Q: The target is an acyl-CoA thioester hydrolase from Alphaproteobacteria, with this sequence: MNDSLSPTDDPRLAGTPTDRISDAARTRFRIDPGWHFGFERLVEWSDVDAFRHANHTSFLLWFEAARNRYLQAAGLPRLSADTPGPVMMSLEARYLLPLAYYDPVFVTARVRSMRRTSFVMEYAAWGEAGCHASCTAVLVLMINATGEKVAIPDGVRTAIRALDAPSEEGA

The starting design is a 67-residue minibinder: GPLSLDQHAEELREMGVEVERDDTQEKSRLIFDAGNDADVITFLLSTANRFTFRREGDGLRVEIIDS

This is the structural model for those sequences.
């Protein structure tokens, strides 16, 4: 049981929102410089096919989780039909090395660039051999109920700048 | 599995998909509309090692990139 950690003692609640990548994780997973946000997990039975390798779709689900964690940490309001949420407009994916059941994997996310209503995120899945897969996505902030594009809120922009210092052409 | 671009194109054509090949860039690409076809999308996500997709109308425009 958490013994009364105050908000200032919990790194997930203090200051800028980060899941920092520890020095040990960077070394173990050979994570390139310039990534600052991510989490570790194991490849589970539900992630693998009959040949015991993670499906390509499993990587995409891990990247979706990283995106959602990142944006929540940056202060984007909880998703609902009436609040702005990210909509993927395009994606490029590269699968480089397989992962097997019970392999540790570190999943990272960062924002490469921001405009007024859109942003480019990058994702990667790191195994002990280095990068096993990467993905780049163009996302637009929209209200799902109407399809209306919405400007990235100033507080969210500030948090993303603190995490990744992305380019802001057309912001 | 590791399908070549020619093998991808052949399978897509057997599914009734019109496929364009672009050899003018550093890596060759197959270009096609997946629309909303679940079989085409599942094939893409099961076999391609490098691809893009983009929303166009109610469907997906796809490129499979030679890896």
């Amino acid at each position: 049981m958490n013994d009364s950690l105050s908000p200032t003692d919990d790194p997930r609640l203090a200051g800028t929102p980060t899941d920092r990548i520890s020095d040990a994780a960077r070394t173990r997973f050979r994570i390139d410089p310039g990534w600052h946000f991510g989490f570790e997990r194991l490849v589970e039975w539900s992630d693998v096919d009959a040949f015991r390798h993670a499906n390509h779709t499993s990587f995409l689900l891990w990247f979706e989780a990283a995106r959602n964690r990142y944006l929540q940490a940056a202060g984007l309001p909880r998703l609902s039909a009436d609040t702005p949420g990210p909509v993927m407009m395009s994606l490029e994916a590269r699968y480089l090395l397989p992962l097997a059941y019970y392999d540790p994997v570190f999943v990272t996310a960062r924002v490469r660039s921001m405009r007024r209503t859109s942003f480019v995120m990058e994702y990667a899945a790191w195994g002990e051999a280095g990068c096993h897969a990467s993905c780049t996505a163009v996302l637009v902030l929209m209200i799902n109920a109407t399809g209306e594009k919405v400007a990235i809120p100033d507080g969210v922009r500030t948090a993303i700048r603190a995490l990744d210092a992305p380019s802001e052409e057309g912001a | 599995g590791p399908l070549s671009l020619d093998q991808h194109a052949e399978e897509l054509r057997e599914m009734g998909v019109e496929v364009e090949r672009d050899d003018t860039q550093e890596k060759s690409r197959l270009i096609f509309d997946a629309g909303n076809d679940a079989d085409v999308i599942t094939f893409l996500l099961s076999t391609a090692n490098r691809f893009t997709f983009r929303r166009e109308g109610d469907g997906l425009r796809v490129e499979i990139i030679d890896s």

Where do the two meet?

A: The binder's third strand pairs, backbone to backbone, with the target strand running from Val87 to Tyr95. The target's helical residues His56, Thr57 and Leu60 complete the site. All structures and outcomes here are computed predictions, and none has been tested by experiment.

Q: Binder Phe53, on that third strand, rests against target Met88 and Leu91 and shares a backbone hydrogen bond with Leu91. Is the F53I design predicted to be a stronger binder than the start, or a weaker one?

A: A stronger one, so F53I is carried forward. Ile53 keeps both interactions with Leu91 but no longer reaches Met88. Contacts alone don't explain the gain, though a beta-branched side chain may suit the strand better.

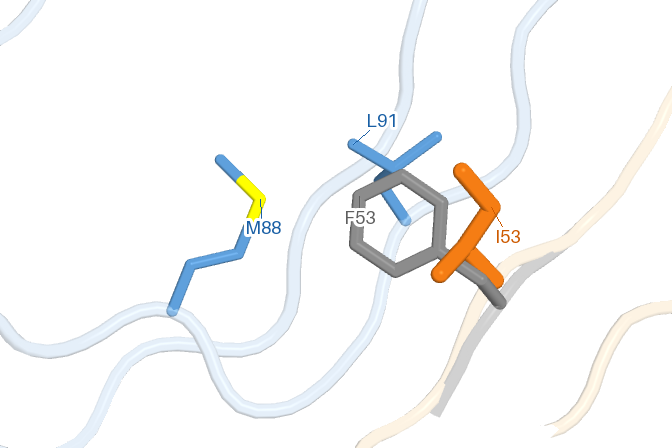
F53I beside target Met88 and Leu91, with the old side chain in gray, the new in orange and target residues in blue. Here and below, any dashes link polar atoms that lie close in one sampled model; the text counts only contacts that most of the models share.

Q: On the same strand, binder Arg50 forms a salt bridge with target Glu92 and lies against target Arg94. Would R50Y make a poorer binder?

A: No, a better one by prediction, and it is kept. Tyr50 hydrogen-bonds to Glu92 and packs against both residues. Removing a positive charge beside Arg94 may help, as may the ring's flat face, even though binder Lys27 now sits near Arg94 and binder Phe51 loses contact with target Leu91.

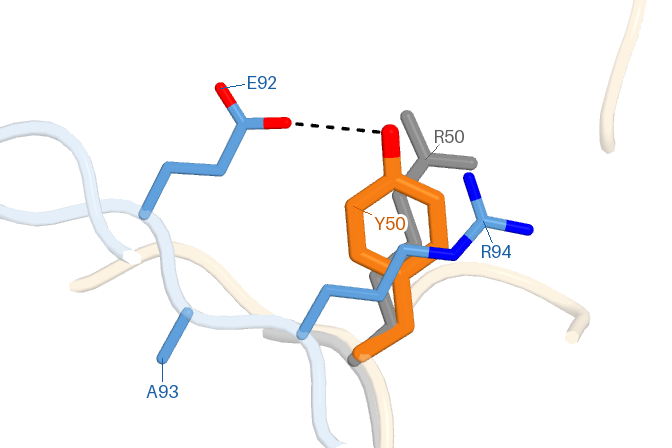
R50Y with target Glu92, Ala93 and Arg94.

Q: Binder Asn49, in the preceding loop, hydrogen-bonds to target His56 and meets target Tyr95 through packing and backbone pairing. Does N49W compromise recognition?

A: No, predicted recognition is about level with the best design so far, which keeps Asn49. Trp49 holds the backbone bond and leans on His56 and Tyr95. That packing may offset the loss of hydrogen bonds to His56 from this position and from binder Leu45's backbone.

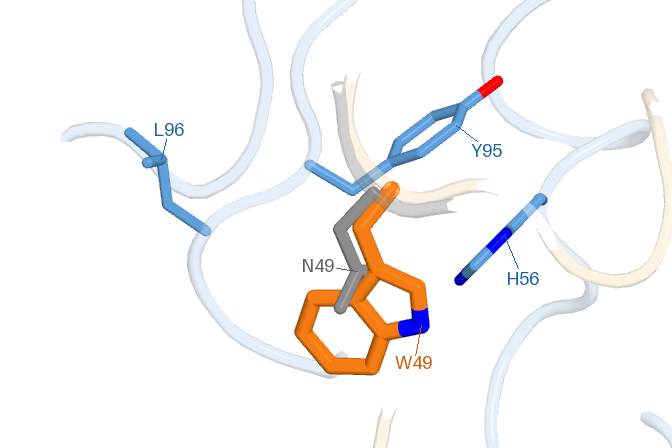
N49W with target His56, Tyr95 and Leu96.

Q: Binder Glu11, in the first helix, has no lasting target contact, while binder Thr52, on the third strand, touches target Glu92. Is E11R/T52K stronger or weaker than the best design so far?

A: It is predicted to be stronger, and both substitutions stay. Arg11 makes no consistent contact either, and Lys52 lies against Glu92. A positive charge near that acid is plausibly favorable, but no salt bridge appears, and neither substitution can be credited alone.

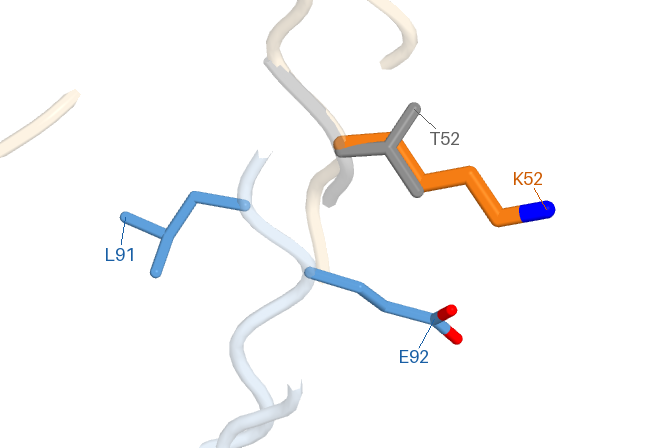
T52K with target Leu91 and Glu92.

Q: Binder Ala48, in the loop, has a backbone hydrogen bond to target His56. Binder Phe51, on the strand, pairs with target Ala93 and packs against it and Tyr95. Suppose A48L/F51S were present. Would binding be poorer?

A: Yes, far poorer in the prediction, so the pair is dropped. This design cannot be placed reliably on the target, leaving its contacts unknown. Losing the ring, crowding the loop, or both could be responsible.

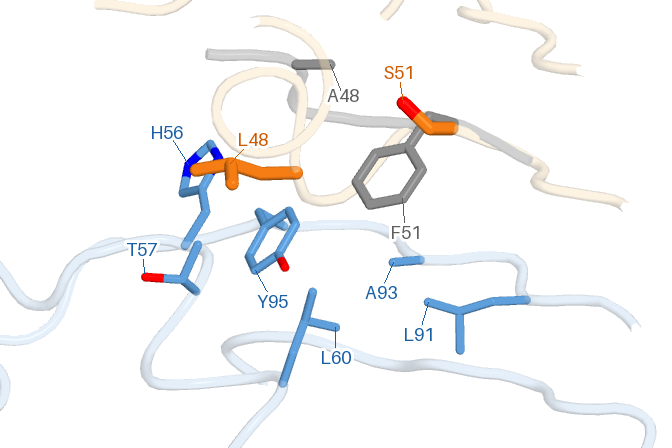
A48L/F51S laid onto the earlier design's pose, with target His56, Thr57, Leu60, Leu91, Ala93 and Tyr95.

Q: Further along the strand, binder Arg55 hydrogen-bonds to the backbone of target Met88, and both pairs with and lies against target Met89. Does R55Y compromise recognition?

A: No, computed recognition is essentially unaffected, and Arg55 stays. Tyr55 keeps the Met89 interactions without the bond to Met88, suggesting that this bond is dispensable.

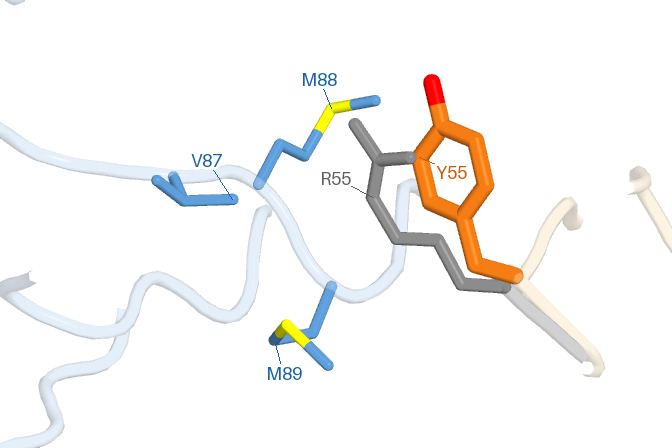
R55Y with target Val87, Met88 and Met89.

Q: Binder Tyr50 hydrogen-bonds to target Glu92 and rests on it and Arg94. Which better describes Y50F, which removes the hydroxyl: stronger or weaker?

A: Neither; it is expected to bind equivalently, and Tyr50 remains. Phe50 packs against the same two residues without the hydrogen bond, so the ring probably matters more than the hydroxyl.

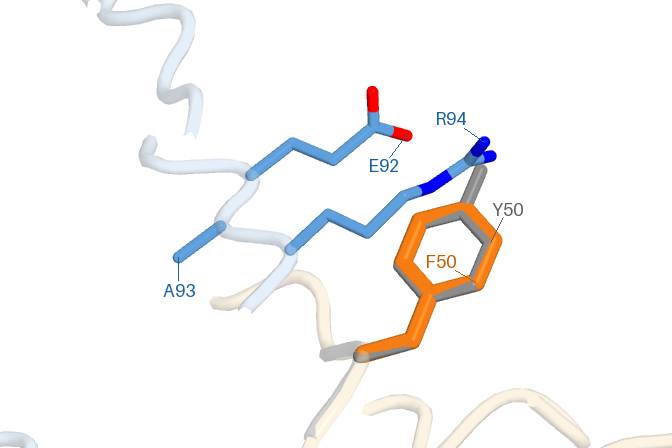
Y50F with target Glu92, Ala93 and Arg94.

Q: Binder Arg54 touches target Ser90 across the paired strands. Would R54W give a poorer binder?

A: No, it is modelled as about as good as before, and is not adopted. Trp54 also touches only Ser90, so its extra bulk seems to find little to cover.

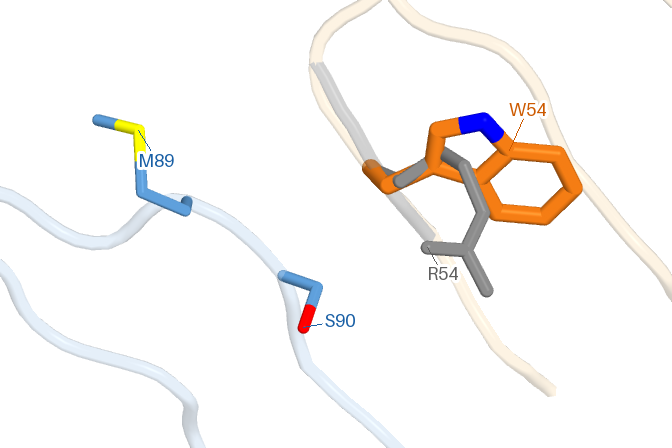
R54W with target Met89 and Ser90.

Q: Binder Phe51 sets its ring against target Ala93 and Tyr95. Does F51M compromise recognition?

A: Yes, predicted recognition is severely compromised, and Phe51 stays. Met51 keeps the backbone bond to Ala93 and the contact with Tyr95, but stops packing against Ala93. A flexible chain may be a poor substitute for a rigid ring here, although this modest change in contacts hardly explains so large a drop.

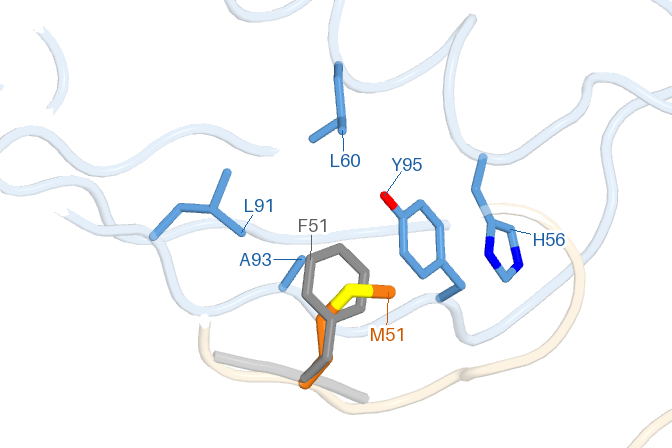
F51M with target His56, Leu60, Leu91, Ala93 and Tyr95.

Q: Binder Ser46, in the second helix, only grazes target His56. Is S46N a stronger binder or a weaker one?

A: Neither; predicted binding is about the same, so Ser46 is retained. Asn46 brushes target His56 and Thr57, probably too lightly to matter.

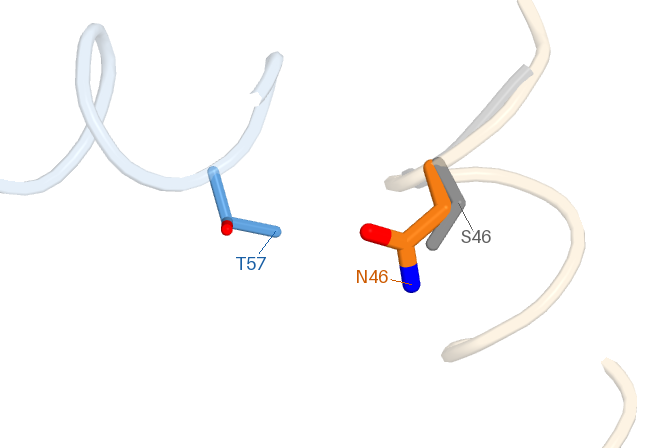
S46N with target Thr57.

Q: Suppose Y50S replaced the binder's ring that lies on target Glu92 and Arg94. Would this be a poorer binder?

A: Yes, a poorer one by prediction, so Tyr50 stays. Ser50 loses the Glu92 interactions and makes only glancing contact with target Ala93 and Arg94, although binder Phe51 regains target Leu91. Since phenylalanine serves as well as tyrosine, while arginine and serine do less well, aromatic packing is the likely benefit.

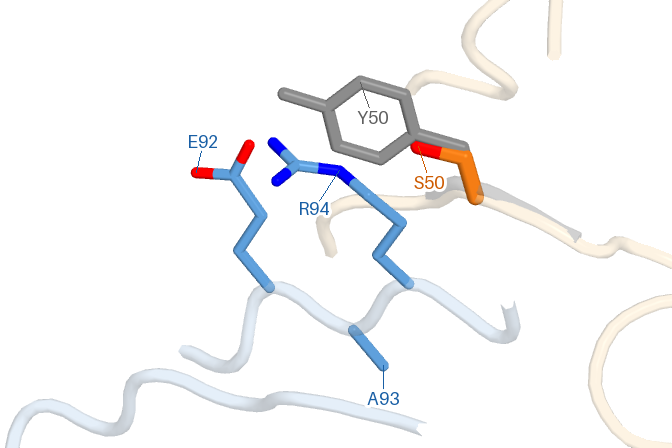
Y50S with target Glu92, Ala93 and Arg94.

Q: The binder's own Leu60, on its fourth strand, has no persistent contact with the target. Does L60W compromise recognition?

A: No, predicted recognition improves, making this the best design so far. Trp60 reaches target Met88, and its large ring probably buries hydrophobic surface beyond leucine's reach. Elsewhere, binder Ile53 packs against target Leu91, a contact that comes and goes between designs, and binder Phe51 loses touch with target Tyr95.

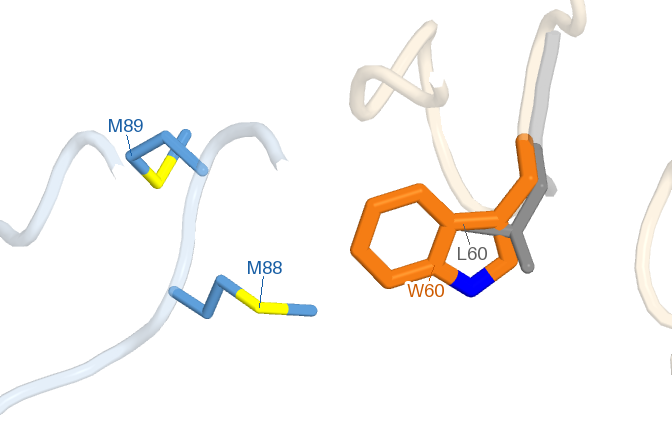
L60W with target Met88 and Met89.

Q: Binder Arg55 still bonds to the backbone of target Met88 and lies along Met89. Is R55K stronger or weaker than the best design so far?

A: Neither; it is computed to bind equivalently, and Arg55 remains. Lys55 loses the Met88 bond but keeps the pairing and packing with Met89, which binder Trp60 now touches too. As with tyrosine, holding Met89 seems sufficient.

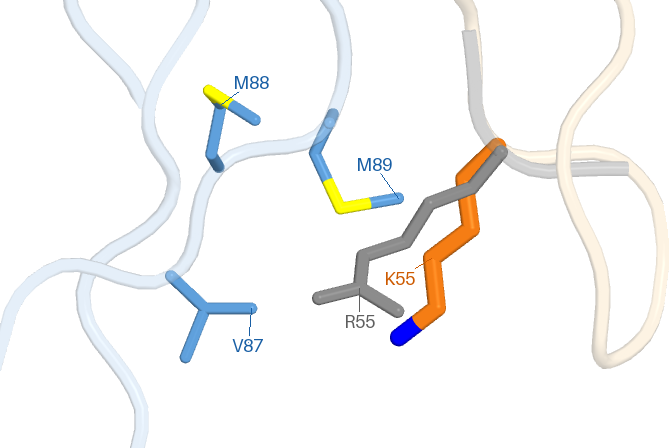
R55K with target Val87, Met88 and Met89.

Q: Suppose R54T shortened the binder side chain that rests on target Ser90. Would binding suffer?

A: No, it is expected to be about as good, and Arg54 stays. Thr54 still contacts Ser90. With arginine, tryptophan and threonine faring alike, this position appears tolerant of both size and charge.

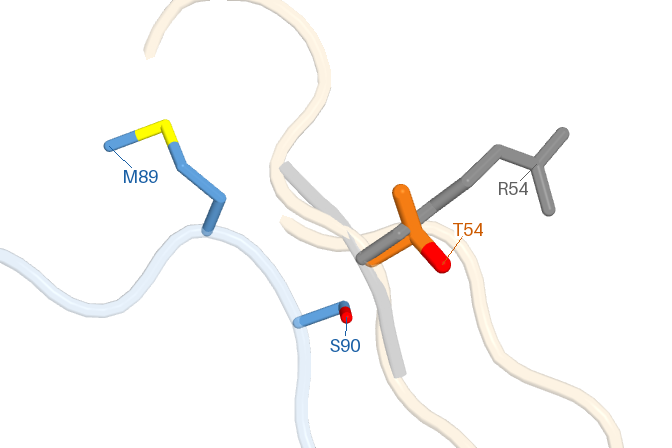
R54T with target Met89 and Ser90.

Q: Binder Phe51 now packs against just target Ala93, its backbone partner. Does F51E compromise recognition?

A: Yes, predicted recognition falls sharply, and the substitution is discarded. Glu51 keeps the backbone bond and hydrogen-bonds to target Tyr95, but no longer packs against Ala93. The binder also loses Asn49's bond to target His56, Ile53's packing against target Leu91 and Arg55's bond to target Met88. A charge in this largely nonpolar spot probably unsettles the wider interface.

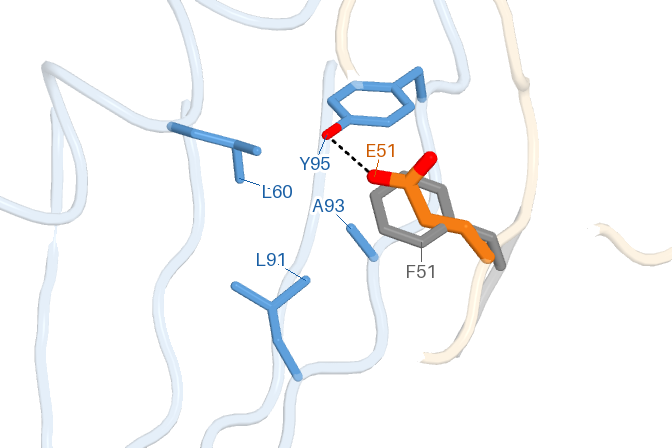
F51E with target Leu60, Leu91, Ala93 and Tyr95.

Q: Binder Trp60 leans on target Met88. Which better describes W60V: a stronger binder or a weaker one?

A: A weaker one in the prediction, so Trp60 is kept. Val60, like leucine, makes no sustained target contact. Being hydrophobic seems insufficient unless the side chain can span the gap.

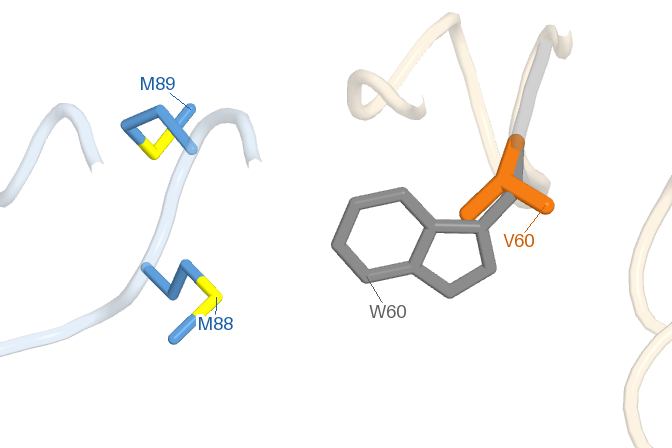
W60V with target Met88 and Met89.

Q: Suppose F51A put a methyl group where binder Phe51 meets target Ala93. Would this be a poorer binder?

A: Yes, it is predicted to be poorer, and Phe51 stays. Ala51 retains only the backbone bond, so lost packing is the likely cost. Binder Ser46 gains a backbone hydrogen bond to target His56, and binder Lys27 is no longer close to target Arg94, which may be why the drop is milder than with methionine or glutamate.

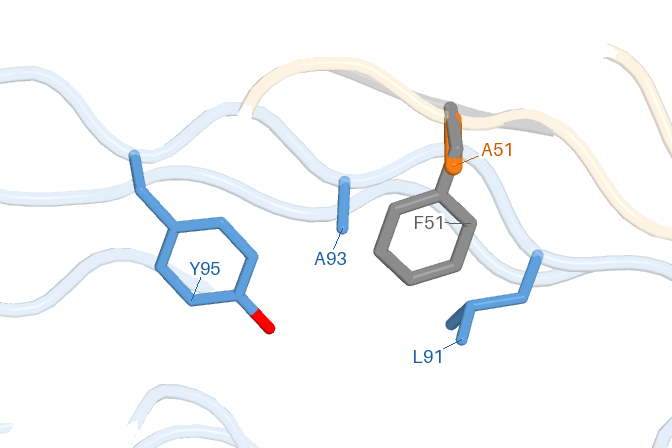
F51A with target Leu91, Ala93 and Tyr95.

Q: Which design is best overall?

A: The one carrying E11R/R50Y/T52K/F53I/L60W, which has a confidently modelled interface and is predicted to bind far better than the start: GPLSLDQHAERLREMGVEVERDDTQEKSRLIFDAGNDADVITFLLSTANYFKIRREGDGWRVEIIDS

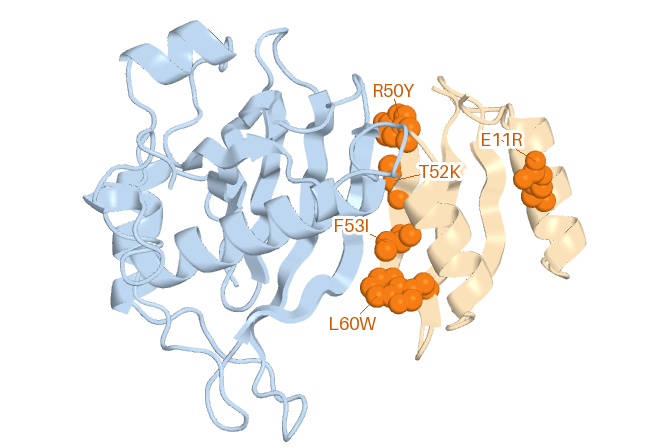
The whole final complex, with the target in pale blue, the binder in pale orange and side chains that differ from the start as orange spheres.

Q: What does this target want from a binder?

A: The predictions favor a strand that pairs with target Met89, Leu91 and Ala93, preceded by a loop that meets target Tyr95 and His56. On the binder, they favor phenylalanine at 51 against target Ala93, an aromatic ring at 50 across target Glu92 and Arg94, isoleucine over phenylalanine at 53, and a tryptophan at 60 that reaches target Met88. Binder Arg11 and Lys52 are supported only as a pair.

Binder positions 46, 49, 54 and 55 accept the substitutions tried, with no clear gain. The predictions disfavor small side chains at 50 or 60 and, above all, giving up the ring at 51, whether for a small, a flexible or an acidic side chain.